# Reading an antibody interface with a GyrI-like protein

The target is a GyrI-like small molecule binding domain-containing protein from Bacilli: MIRKYLKRIFIRDYDPFAIKLGYQKWKEAKENTFAIFYSERDAWWFATELPDNKWAVWNDEGQMPHPFTVFSTWGEAIGYLREVFEQEGFPEQNWKPEGYNEGEDVFLKRPDKKMCEEVRLFVMERSFE

The starting binder is an antibody Fv: VH: DVQLQESGPSLVKPSQTLSLTCSVTGDSVTSRYWSWIRKFPGNRLEYMGYVNHYGITYYNPSLKSRISITRDTSKNQYYLDLNSVTTEDTATYYCANGSGRYWGQGTLVTVSA VL: DIVLTQSPATLSVTPGNSVSLSCRASQSVKKFLHWYQQKSHESPRLLIKYATILVSGIPSRFSGSGSGTDFTLSINSVETEDFGMYFCQQSKDKTSTFGGGTKLEIK

Predicted complex (target, then binder):
């Protein structure tokens, strides 16, 4: 697929960030990362399940490695993300948690990584803006 | 590129209403929270309130019913009205977006007889 | 209201040295703590959001840490352009509040 080839050309080295999250390579960390909401300047807020089954919450603004906050449970992580979203005051349409079927409540169950194939790839394509 | 610009009088008499305009360019006034903040002599900052993207407002209780924040989506502007001012309202007034990433240049308003 | 206490009130430093500025909240603000720089006759400039996130365009010598009630802004190798006022702000409460500021000045 032409999009995958272009992404490989523009992929930044996220491996140092993945190591801080507790993974060996970004490929592993990326497979456990869910985009939650769009903020501004093409920045997104993400949740990453860590190897110890905790959750890191982070924003992709600025330079790698990104700072992150660790929560023990999905409920704590998604609750924090919602609080940030509401304080930012963005339109509800920016709230787009990955990993859910239509009608599922993101506050009641963790996301399913099998449902998140395309959106996560744009993180690697985000260039300087 | 988002830019904010305050405009309004620099001198207001006690008991009158202070009215300021913030002109927004590079973004829609309906896409964010928009705030008013003031800085008193002596470098004290006070958050006055906001209007959100739905037009819903929040006001600092210290200002009680004296404050009103409104917007005009056709002009892409939002406004501050502060009623019954006293000399204690002398400050530099800033408009800013909700996240504090974009600020106007600030306008000094002096309340004096 | 949540009170933010910044210390020290004034910090004198020789360019090239590193400094840390403190902000303490009267009750937990979790990660809802932000840092601003304000130079004379200028508007506040957002440096750090949500305690630790460096805003795009801000030099990497700035960093933030902390959660709950104790927060630190660090400037590694201070440059002459860094002198001015620094304010913390909490957004945990709807009534947002600012600290009293720390003046960073040349020694």
């Amino acid at each position: 697929m032409i999009r995958k080839y272009l992404k490989r050309i523009f992929i930044r080295d996220y491996d140092p960030f993945a190591i801080k999250l507790g993974y060996q390579k970004w490929k592993e960390a990326k497979e456990n990362t869910f985009a939650i909401f769009y903020s501004e300047r093409d920045a997104w807020w993400f949740a990453t399940e860590l190897p110890d089954n905790k959750w890191a919450v982070w924003n992709d603004e600025g330079q790698m490695p990104h700072p992150f906050t660790v929560f023990s449970t999905w409920g704590e992580a998604i609750g924090y993300l919602r609080e940030v979203f509401e304080q930012e005051g963005f339109p509800e349409q920016n709230w787009k948690p990955e990993g859910y079927n239509e009608g599922e409540d993101v506050f009641l169950k963790r996301p399913d990584k099998k449902m998140c194939e395309e959106v996560r790839l744009f993180v690697m394509e985000r260039s300087f803006e | 590129d988002v830019q904010l610009q305050e405009s309004g009088p620099s001198l207001v008499k006690p008991s009158q209403t202070l009215s300021l305009t913030c002109s927004v360019t590079g973004d829609s006034v309906t896409s964010r929270y928009w705030s008013w903040i003031r800085k008193f002599p002596g470098n004290r900052l006070e958050y006055m309130g906001y209007v959100n993207h739905y037009g819903i407002t929040y006001y600092n209780p210290s200002l009680k019913s004296r404050i009103s924040i409104t917007r005009d989506t056709s002009k892409n502007q939002y406004y501050l009205d502060l009623n019954s001012v006293t000399t204690e309202d002398t400050a530099t007034y800033y408009c800013a977006n909700g996240s504090g990433r974009y600020w106007g240049q600030g306008t000094l308003v002096t309340v004096s007889a | 209201d949540i009170v933010l206490t910044q210390s020290p009130a004034t910090l004198s430093v020789t360019p090239g040295n590193s400094v840390s500025l403190s902000c303490r909240a009267s009750q937990s603000v979790k990660k809802f703590l932000h840092w601003y720089q304000q130079k004379s006759h200028e508007s506040p400039r957002l440096l750090i959001k949500y305690a630790t996130i460096l805003v795009s365009g801000i030099p990497s010598r700035f960093s933030g840490s902390g959660s709950g009630t104790d927060f630190t802004l660090s400037i590694n190798s201070v440059e002459t352009e860094d002198f001015g006022m620094y304010f913390c702000q909490q957004s945990k409460d709807k009534t947002s509040t600012f600290g009293g500021g720390t003046k960073l000045e040349i020694k």

The site combines a helical stretch carrying Tyr80, Glu83, Val84, Gln87 and Glu88, strand residues including Glu40, Trp45, Thr69 and Phe71, and loop residues such as Glu61, Pro67 and Gly89. It offers both acidic and nonpolar surface.

Binder residues are marked VH or VL, and unmarked residues belong to the target. Numbering runs sequentially along each chain. All structures and binding effects here are inferred by computation, not measured.

## CDR-H3 and CDR-L2

What does VH p.Ser99Asp do in CDR-H3?

Prediction: The mutant is expected to be a much weaker binder, so the starting design remains the parent. VH Ser99 only grazes Glu40 and Glu88. An aspartate would put negative charge beside both, making repulsion a plausible cause, but the mutant cannot be placed reliably enough to read its contacts.

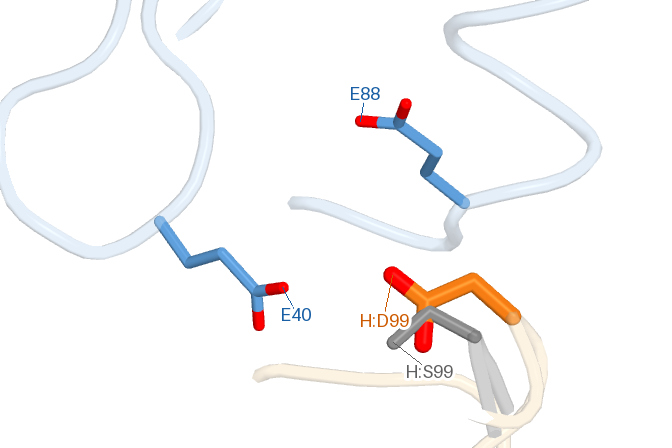
VH p.Ser99Asp near Glu40 and Glu88, with the old side chain in gray, the new one in orange and target residues in blue. Throughout, dashed lines are the polar contacts of just the one model drawn; the description keeps to bonds found in a majority of the models.

How does VL p.Tyr50Thr fare in CDR-L2?

Prediction: It ranks far lower and is dropped. VL Tyr50 lies against Trp45, Val84 and Glu88, and hydrogen bonds to Glu88. Threonine also has a hydroxyl, but probably lacks the reach and broad face to do this work. That remains an inference, since the mutant's position on the target is uncertain.

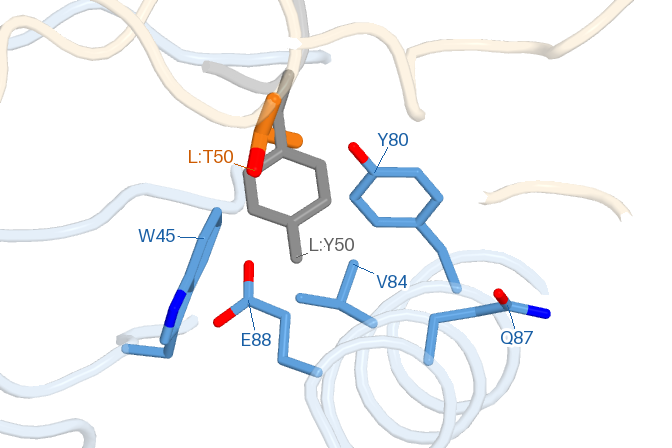
VL p.Tyr50Thr with Trp45, Val84 and Glu88.

What about VL p.Thr52Asn, in the same loop?

Prediction: This replacement is predicted to improve binding, and the mutant becomes the parent. Both threonine and asparagine rest against Pro67. The amide offers longer-reaching hydrogen-bonding groups, but no new contact appears here to explain the gain.

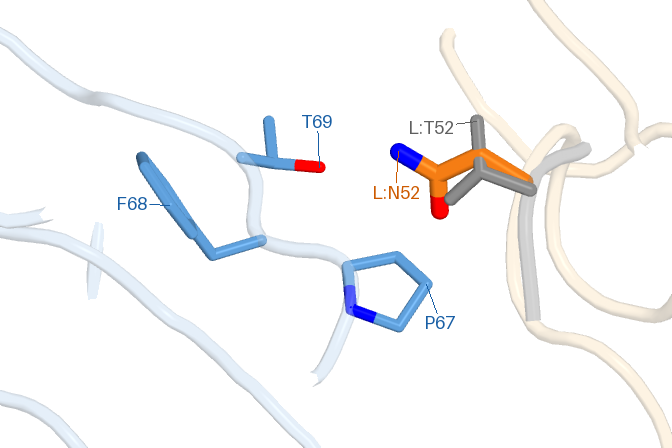
VL p.Thr52Asn beside Pro67, Phe68 and Thr69.

## The loops around the target helix

What happens when VH p.Arg32Gly is made in CDR-H1?

Prediction: Affinity is expected to stay about the same, and the parent is kept. The arginine's salt bridge to Glu40 disappears, while the glycine backbone hydrogen bonds to the backbone of Gly89. One interaction may compensate for the other.

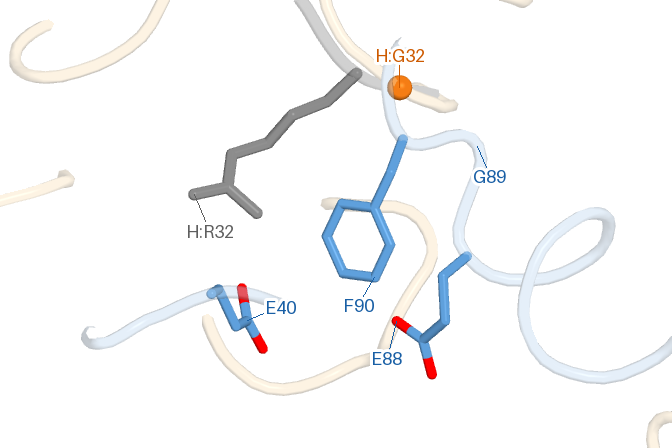
VH p.Arg32Gly with Glu40, Glu88, Gly89 and Phe90.

Where does VL p.Ser91Gln, in CDR-L3, stand against the parent?

Prediction: It is predicted to impair binding severely, so serine stays. VL Ser91 hydrogen bonds to Gln87 through both its backbone and its side chain, whereas glutamine keeps only the backbone bond. The spacing seems to suit a short hydroxyl, and a longer polar group may overshoot its partner.

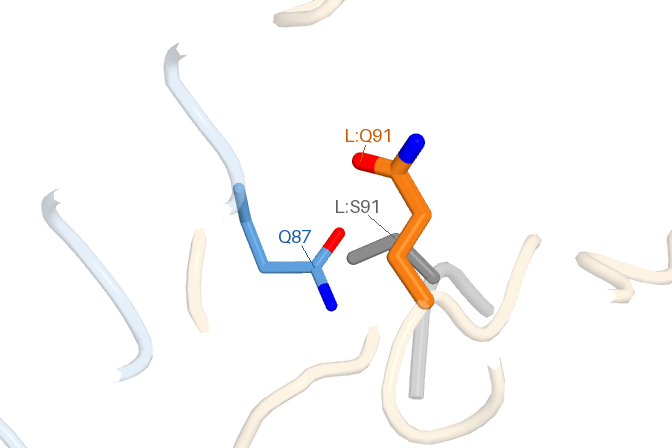
VL p.Ser91Gln next to Gln87.

What follows from VL p.Lys31Leu in CDR-L1?

Prediction: Leucine is expected to enhance affinity, and it joins VL Asn52 in the parent. It keeps the lysine's packing against Thr69 and Tyr80 and also reaches Phe71. A branched, nonpolar side chain plausibly suits this aromatic patch better than one with a charged tip. VL Asn52 also gains a hydrogen bond to Thr69, which may contribute.

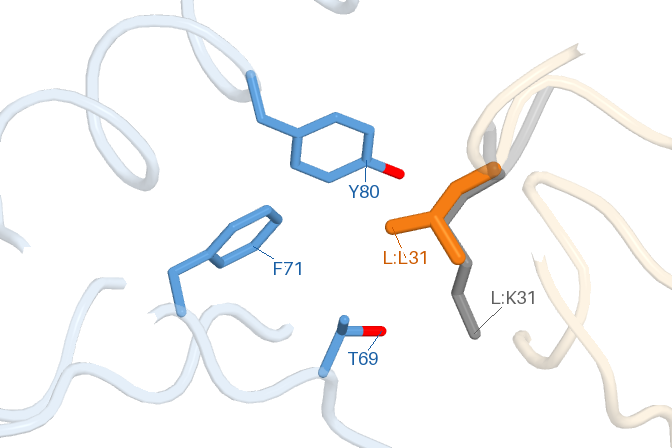
VL p.Lys31Leu with Thr69, Phe71 and Tyr80.

Back in CDR-H1, what is the effect of VH p.Tyr33Arg?

Prediction: The mutant ranks about level with the parent and is not adopted. Tyrosine lies against Gly89, while arginine instead meets Gln87 and hydrogen bonds to its backbone. VH Arg32 also picks up contact with Phe90. This looks like an even trade around the end of the helix.

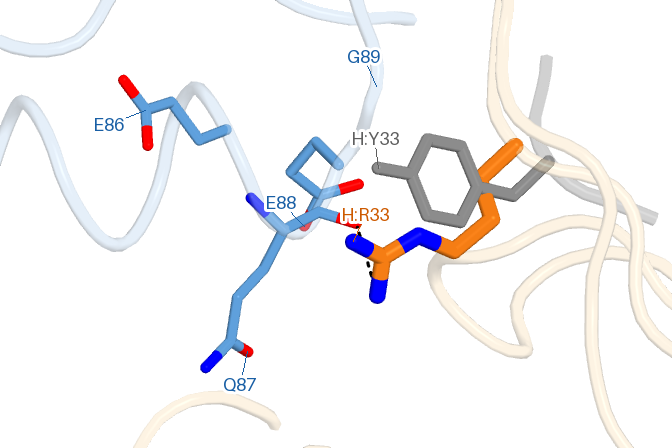
VH p.Tyr33Arg near Gln87, Glu88 and Gly89.

And VH p.Tyr54Asp, in CDR-H2?

Prediction: It is predicted to boost binding and is carried forward. Neither side chain makes lasting contact with the target, so direct contacts do not explain the result. Elsewhere, VH Arg32 gains a salt bridge to Glu88, a hydrogen bond to that residue's backbone and packing against Gly89. The aspartate may act indirectly, by changing how the neighbouring loop sits.

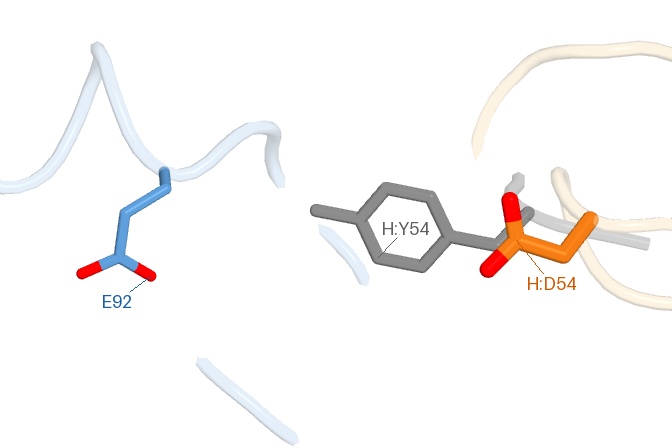
VH p.Tyr54Asp shown with Glu92.

How does the interface respond to VL p.Lys92Arg in CDR-L3?

Prediction: Binding is predicted to be essentially unchanged, and the parent keeps its lysine. That lysine forms a salt bridge with Glu83, which arginine only brushes. Losing the bridge may cost little because the positive charge remains and VL Lys30 also pairs with Glu83.

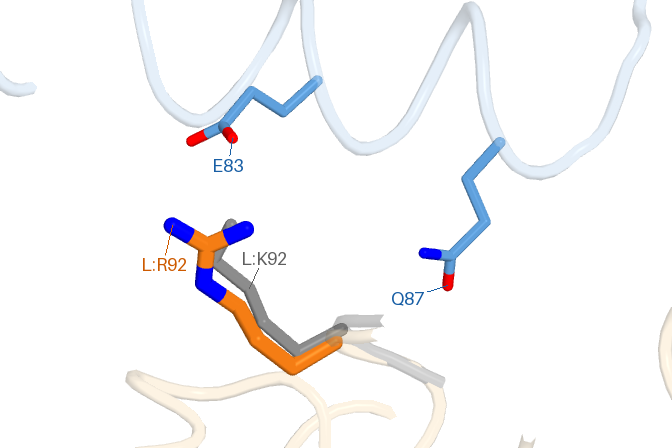
VL p.Lys92Arg with Glu83 and Gln87.

What comes of VL p.Phe32Tyr in CDR-L1?

Prediction: The replacement is expected to reduce affinity and is set aside. VL Phe32 lies across Tyr80, Glu83, Val84 and Gln87, and tyrosine loses Val84. The added hydroxyl may be hard to accommodate, displacing the ring. The other chain changes too: VH Arg32 loses its hydrogen bond to the Glu88 backbone and its packing against Gly89, and VH Tyr33 loses contact with Glu88.

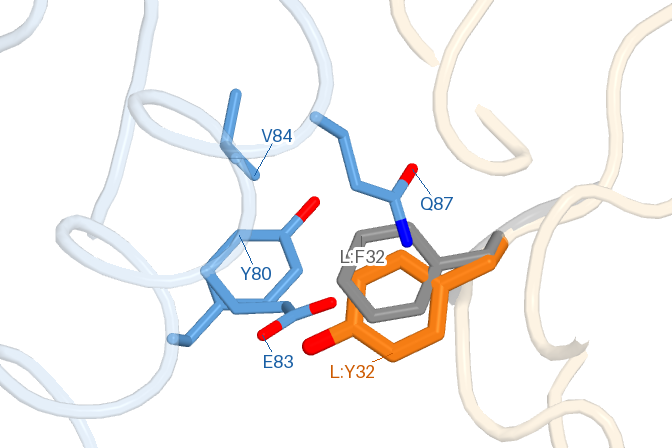
VL p.Phe32Tyr with Tyr80, Glu83, Val84 and Gln87.

## CDR-L2 beside Pro67 and Glu61

What should we expect from VL p.Leu54Pro?

Prediction: The mutant ranks much the same, so leucine is retained. Leucine makes only glancing contact with Glu61 and Pro67, while proline settles against Pro67. The extra packing may be too modest to matter, or may be offset by proline's constraint on the backbone.

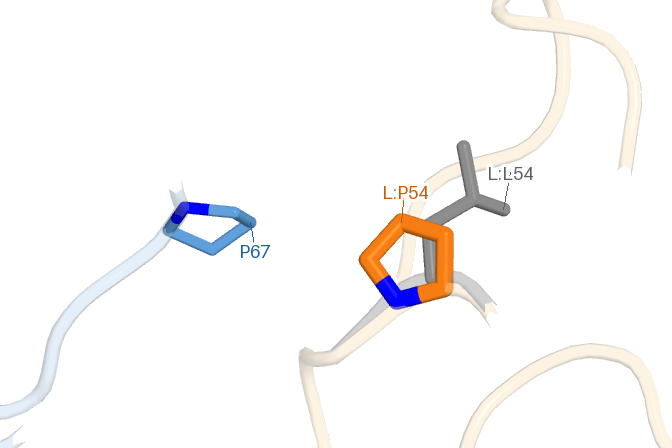
VL p.Leu54Pro beside Pro67.

How does VL p.Asn52Gly compare with the parent?

Prediction: It is predicted to diminish binding sharply, and asparagine stays. Glycine gives up the hydrogen bond to Thr69 and scarcely reaches Pro67. VH Arg32 also loses its bonds to Glu88 and its packing against Gly89, although VH His53 gains packing and a hydrogen bond at Gly89. Removing the side chain may loosen the loop and shift the whole Fv.

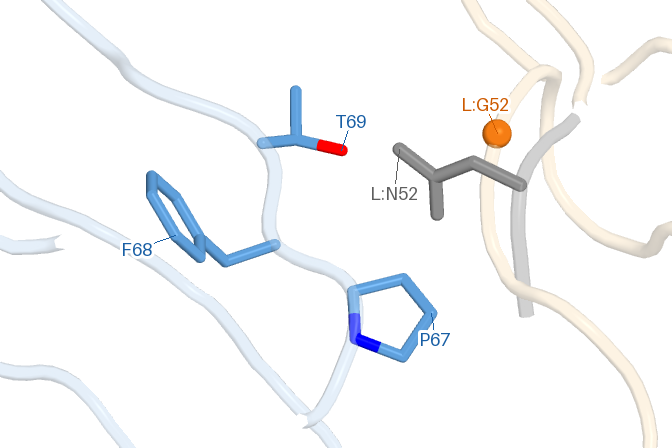
VL p.Asn52Gly with Pro67, Phe68 and Thr69.

Further along the loop, what does VL p.Val55Lys do?

Prediction: The mutant is expected to bind about as strongly as the parent, which stands. Valine hardly meets Glu61, whereas lysine forms a salt bridge with it. However, the framework residue VL Lys49 switches from Glu61 to Glu88, and VH Arg101 loses packing against Glu40. The added charge seems to redistribute the pairings without a net benefit.

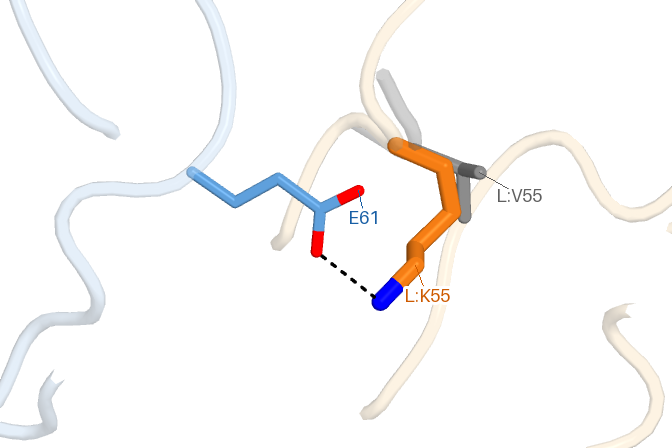
VL p.Val55Lys next to Glu61.

## CDR-H1 between Glu40 and Glu88

What is the result of VH p.Arg32Glu?

Prediction: This mutant is expected to be a weaker binder and is not kept. In the present parent, VH Arg32 forms salt bridges with Glu40 and Glu88, hydrogen bonds to the Glu88 backbone and lies against Gly89 and Phe90. Glutamate holds no stable contact, and VH Tyr33 loses Glu88 as well. Since glycine is tolerated here, repulsion may matter more than the absence of arginine, though the glycine comparison uses an earlier parent in which arginine is less engaged.

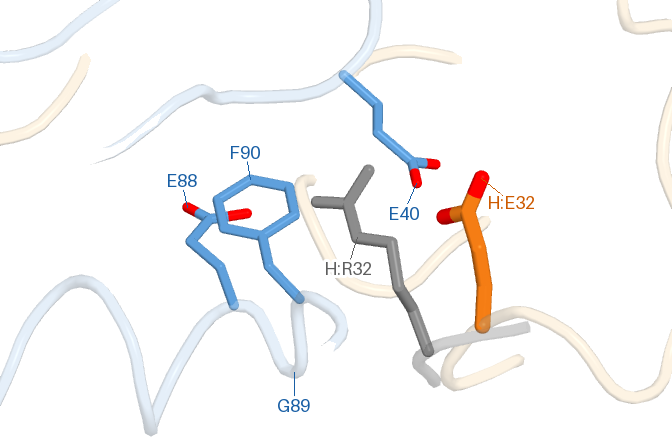
VH p.Arg32Glu with Glu40, Glu88, Gly89 and Phe90.

## The whole interface

The best design carries VH p.Tyr54Asp + VL p.Lys31Leu + VL p.Thr52Asn. It ranks far higher than the start, and its interface is modelled with confidence.

Its sequence is: VH: DVQLQESGPSLVKPSQTLSLTCSVTGDSVTSRYWSWIRKFPGNRLEYMGYVNHDGITYYNPSLKSRISITRDTSKNQYYLDLNSVTTEDTATYYCANGSGRYWGQGTLVTVSA VL: DIVLTQSPATLSVTPGNSVSLSCRASQSVKLFLHWYQQKSHESPRLLIKYANILVSGIPSRFSGSGSGTDFTLSINSVETEDFGMYFCQQSKDKTSTFGGGTKLEIK

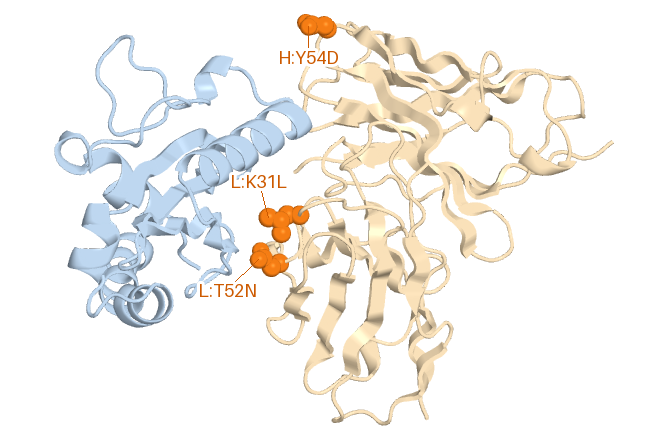
The final complex, with the target in pale blue, the binder in pale orange and side chains that differ from the start as orange spheres.

What, then, does this target want? The predictions favor aromatic and nonpolar side chains on its hydrophobic surface: VL Tyr50 against Trp45 and Val84, VL Phe32 along the helix, and VL Leu31 against Phe71 and Tyr80. They also favor compact polar side chains of matching reach, with VL Ser91 bonding to Gln87 and VL Asn52 to Thr69.

Around these, VH Arg32, VH Arg101, VL Lys30, VL Lys49 and VL Lys92 meet the target's glutamates, although further positive charge at VH position 33 or VL position 55 brings no predicted gain. Aspartate is favored at VH position 54, where it stays out of steady contact with the target.

The predictions argue against acidic side chains facing Glu40 and Glu88 from VH positions 32 and 99. They likewise disfavor shrinking VL Tyr50 to threonine, stripping VL Asn52 to glycine, lengthening VL Ser91 to glutamine and adding a hydroxyl to VL Phe32.